Client: The target is formaldehyde-activating enzyme from Actinomycetota, with this sequence: MGHLICGASNHRGRPESWHDTHMQIGEAFIGVGAEAAHVNTILGDRSGPVGAAWATGLATPSSGHAAFVAVLQPGVPVQPMTLFVNKAEIAHGDHGTLTWGPAQAGVAAGVADAVADGLIEATSVALQCLIAAVWVNPEASDADLVFVNNRKATHDAIANGRRNEPDLRTVLDARDDVFNPYYRAPSK

The starting design is a 90-residue minibinder: SELEEEFEELKEKAEKLIEKGEEENKLDIEKFQELFKEMKEFLMKIFKKIDEDEDDKEAKKYEKKILDLFNEAKYAYPGLYIKELDDEKQ

Where does it sit?

Consultant: Its second and third helices lie against the target helix carrying W54, L58 and A59, and against nearby loops. No binder here has been made or tested; structures and outcomes alike are computed.

Client: The first round substitutes L67F and F70W in binder helix 3. L67 touches target W54, V69 and M81, and F70 touches target L58 and A59. Is this likely to hurt the interaction?

Consultant: Yes, badly, according to the prediction. No reliable pose emerges. The larger rings may not fit, though neither can be blamed alone. The starting design remains the template, meaning the best design so far, on which each round builds.

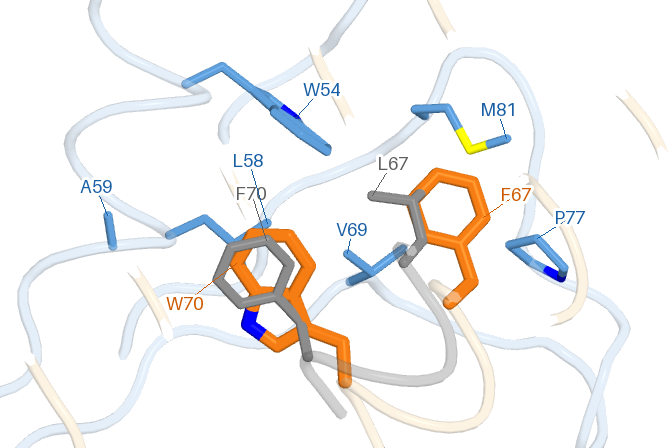
L67F and F70W near target W54, L58, A59 and M81, with old side chains gray, new ones orange and target residues blue. In every panel, a dashed line is a polar contact in that particular model; the description keeps to bonds found in a majority of the models.

Client: Binder N71 hydrogen-bonds to the backbone of target V69, while binder Y81 grazes target S63, G64 and W100. How do N71W and Y81T look?

Consultant: Poor; predicted binding deteriorates. The binder's placement becomes uncertain, so losing the asparagine's hydrogen bond is only a possible cause.

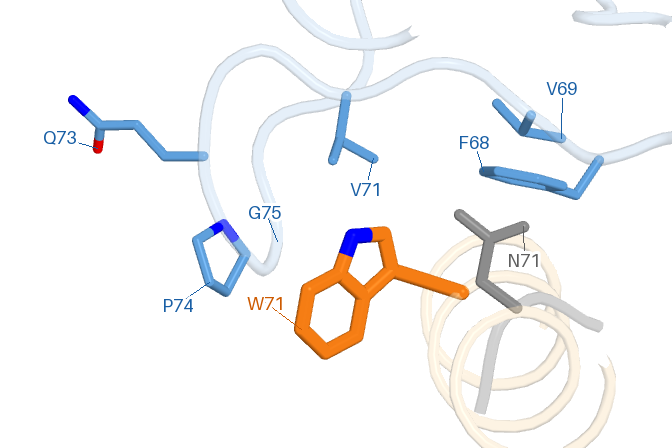
N71W beside target F68, V69 and V71.

Client: Does N71F alone, replacing that same partner of target V69, outperform the template?

Consultant: No, it is predicted to underperform by a wide margin, again without a dependable pose. Both aromatic replacements fare poorly, suggesting that this spot suits a small amide able to bond to the target backbone.

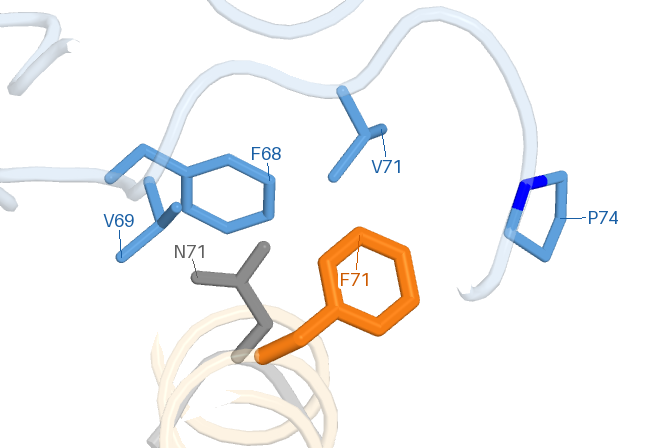
N71F beside target F68, V69, V71 and P74.

Client: Binder K74 hydrogen-bonds to the backbones of target L58 and A67 and rests against target F68. How would K74M change engagement?

Consultant: It weakens modelled engagement and leaves the pose unresolved. Methionine is similarly long but cannot donate hydrogen bonds to backbone carbonyls, which probably matters here.

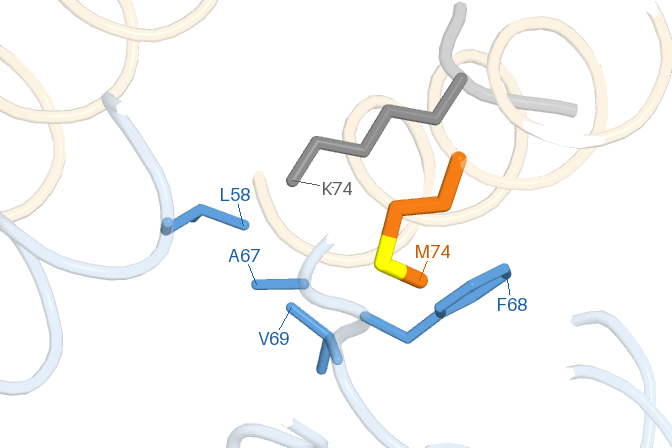
K74M among target L58, A67, F68 and V69.

Client: In binder helix 2, F47 lies against target R46, W54 and M81. Tighter or looser binding after F47W?

Consultant: Much tighter, in the prediction. W47 keeps target R46 and W54, gives up M81, and adds G51, A55 and C129. The broader indole ring seems to fill this patch better. Nearby, binder D51 gains a salt bridge to target R46, although binder L43 and M44 lose some packing. This becomes the template.

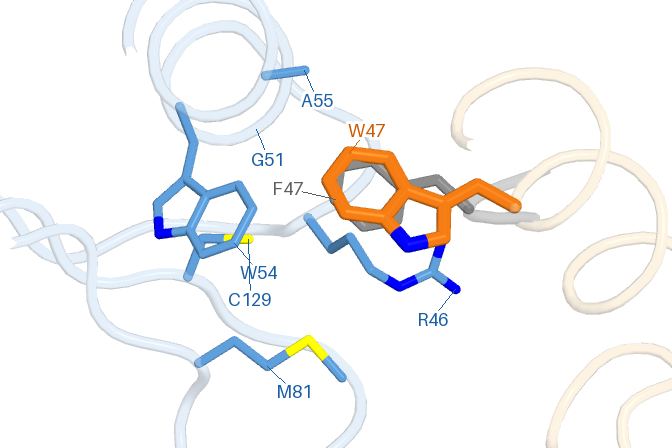
F47W among target R46, G51, W54, A55, M81 and C129.

Client: Binder P78 touches target F68 and W100, and binder K89 just brushes target H92. After P78Q and K89N, does it bind more or less avidly?

Consultant: Far more avidly, the prediction suggests. Q78 retains both aromatic neighbors and adds a hydrogen bond to the backbone of target A66, while N89 only skims target A91 and H92. The new bond and the removal of a proline from helix 3 could both help, but the substitutions aren't separated. Both join W47 in the template.

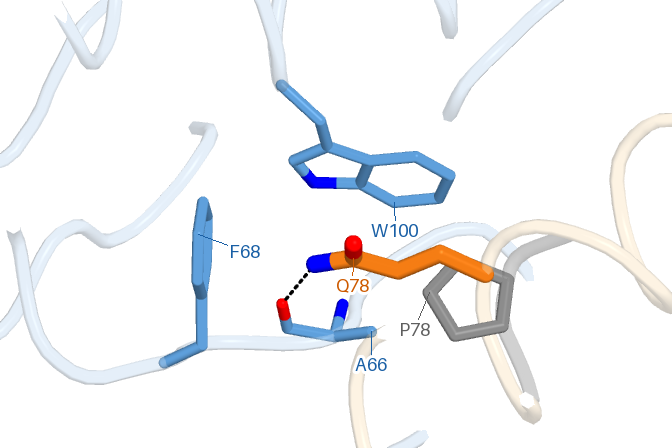
P78Q beside target A66, F68 and W100.

Client: Binder K64 bonds to the target backbone at G75, and binder K74 does so at L58 and A67. Are K64L and K74N likely to hurt?

Consultant: Yes, they are expected to. L64 contacts target P77 but loses the hydrogen bond. N74 touches target P61 and F68 and keeps the bond to A67, but not to L58. The lysines' reach to the backbone may be what is missed.

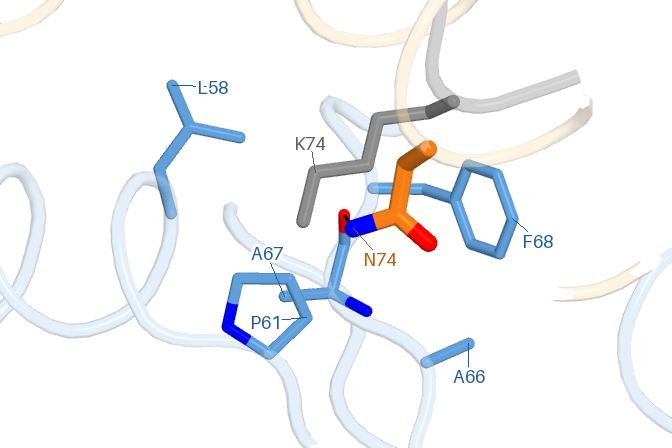
K74N near target L58, P61, A67 and F68.

Client: Binder K40 contacts target A55, T56 and A59, hydrogen-bonding to T56. Binder Y81 now rests on target S63, G64 and I90, bonding to the G64 backbone. How do K40Q and Y81R look?

Consultant: Very poor; computed binding falls sharply. Q40 keeps the bond to target T56, with less packing. R81 bonds to the backbone of target S63 but leaves G64 and I90. Hydrogen bonds apparently don't make up for the lost packing, though either substitution could be responsible.

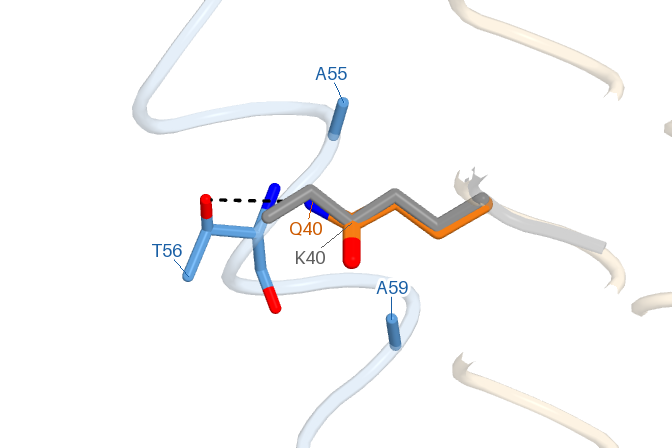
K40Q beside target A55, T56 and A59.

Client: Binder I82 nestles against target G93, G96 and W100. Is it fair to say I82E outperforms the template?

Consultant: No, its predicted binding is far worse. E82 hardly reaches target I90 and W100. A surface of glycines and tryptophan probably offers a carboxylate little in return for shedding its water.

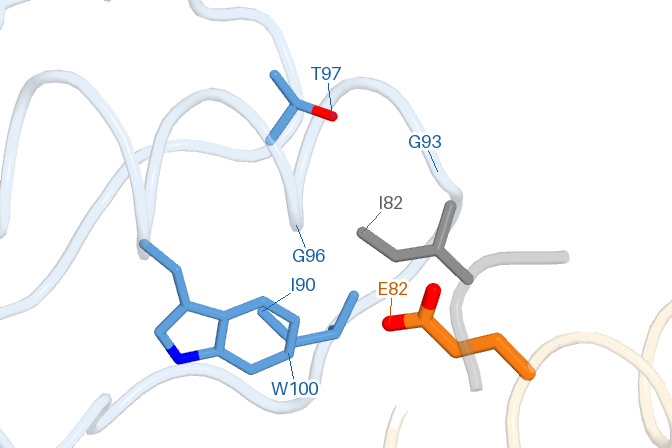
I82E near target I90, G93, G96 and W100.

Client: Binder F70 covers target L58 and A59, and binder Y77 covers target P61 and A66. How would F70M with Y77L change engagement?

Consultant: Modelled engagement stays about the same. M70 keeps both partners and L77 keeps target P61, while binder K74 and Q78 pick up packing on target A66. Other hydrophobic side chains seem able to serve here, but the template stays as it is.

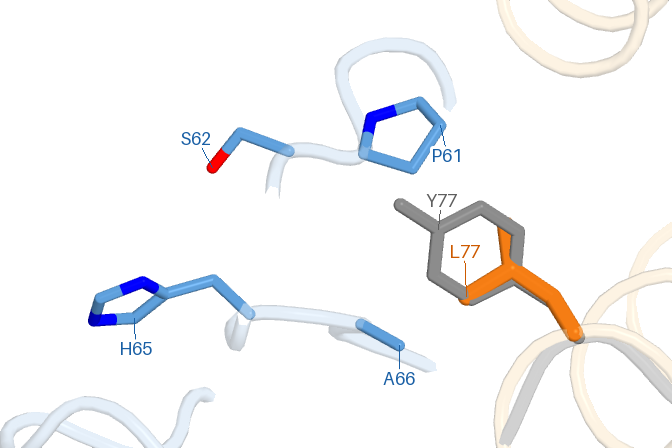
Y77L beside target P61, S62, H65 and A66.

Client: Binder Q78 bonds to the backbone of target A66 and touches target F68 and W100. Tighter or looser after Q78R?

Consultant: Looser, by prediction. R78 touches all three but lacks the hydrogen bond. This lone substitution suggests that the amide supplies something contact alone does not.

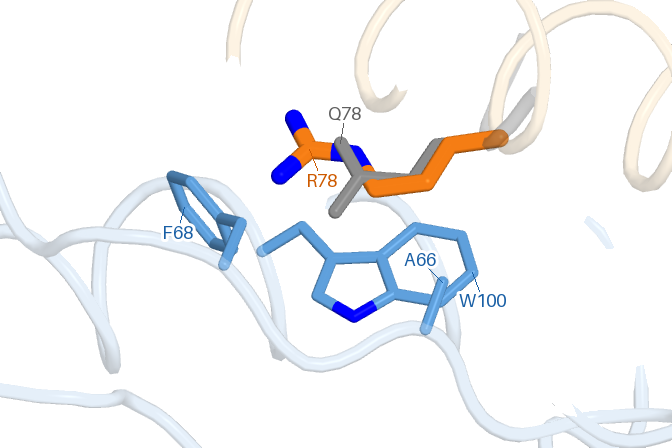
Q78R beside target A66, F68 and W100.

Client: D51R replaces the salt-bridge partner of target R46, and Q78E replaces that same amide next to target A66. Together, is binding more or less avid?

Consultant: Much less avid, as modelled. R51 touches target S47 with the bridge gone, although binder E63 now pairs with target R46. E78 keeps its packing without the backbone bond, plausibly because a carboxylate cannot donate one. Either loss could contribute.

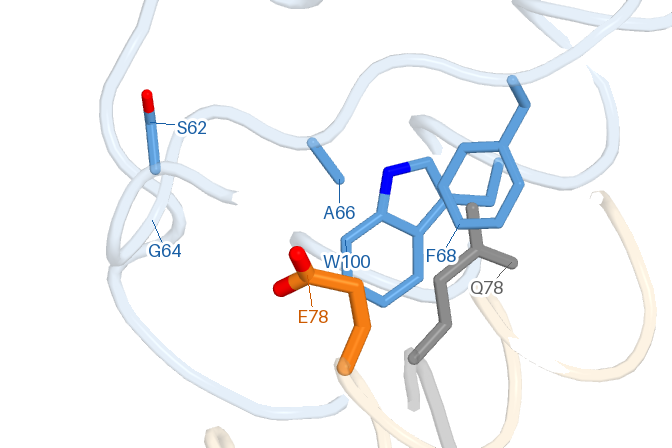
Q78E near target A66, F68 and W100.

Client: Binder K37 has no lasting target contact, while W47 spans target R46, G51, W54, A55 and C129. Would K37W with W47L hurt the interaction?

Consultant: Yes, the prediction says so. W37 merely grazes target A59, and L47 contacts only target M81. Leucine is probably too small for the patch tryptophan covers, consistent with the earlier gain over phenylalanine, though W37 may play a part.

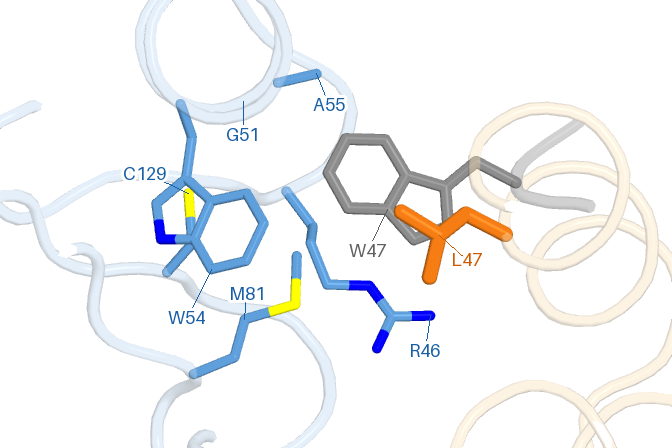
W47L among target R46, W54, M81 and C129.

Client: Binder I50 scarcely meets target R46. How does I50Q look?

Consultant: Poor; predicted binding declines. Yet Q50 packs against target R46 and hydrogen-bonds to it, so the local contacts don't explain the result. Elsewhere, binder L67 loses target M81 and binder F70 loses target A59, which may outweigh the gain.

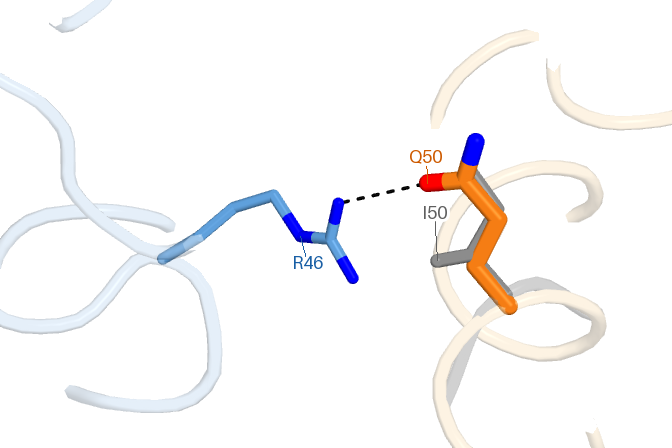
I50Q beside target R46.

Client: Binder L85 leans on target I90 and H92. Does L85Y outperform the template?

Consultant: No, it is predicted to fall far short. Y85 makes only glancing contact with target A91, and binder D86 loses its bond to the backbone of target G93. Tyrosine may be too bulky to settle against this loop.

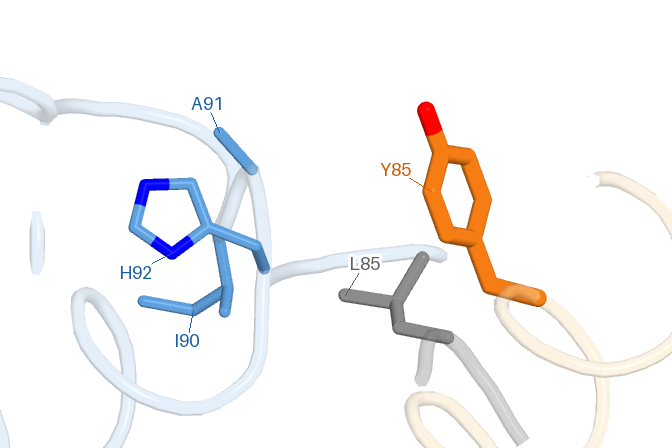
L85Y beside target I90, A91 and H92.

Client: Which design comes out best overall?

Consultant: The one carrying F47W, P78Q and K89N. Its interface is confidently modelled, and its predicted binding is far better than the starting design's: SELEEEFEELKEKAEKLIEKGEEENKLDIEKFQELFKEMKEFLMKIWKKIDEDEDDKEAKKYEKKILDLFNEAKYAYQGLYIKELDDENQ

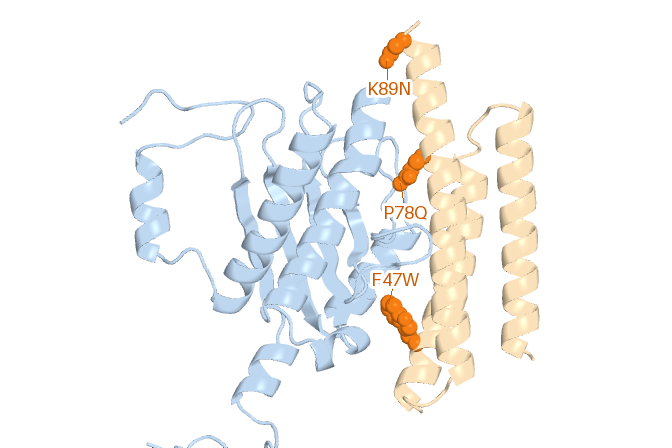
The final complex, with the target pale blue, the binder pale orange and the side chains from F47W, P78Q and K89N as orange spheres.

Client: So what does this target want from a binder?

Consultant: The predictions favor well-fitted hydrophobic packing: tryptophan at binder position 47 against target W54 and its neighbors, isoleucine at 82 against target W100, and leucine at 85 against target I90. Binder L67, F70 and Y77 add further packing, with methionine at 70 and leucine at 77 tolerated together.

They also favor side chains that hydrogen-bond to the target backbone, especially binder N71, K74 and Q78. Keeping binder K64, Y81 and the D51 salt bridge looks sensible, though that evidence comes from paired substitutions.

They disfavor aromatic rings at binder positions 71 and 85, enlarging 67 and 70 together, a charge at 78, and an acid at 82. An added hydrogen bond, as at 50, is no assurance of better predicted binding.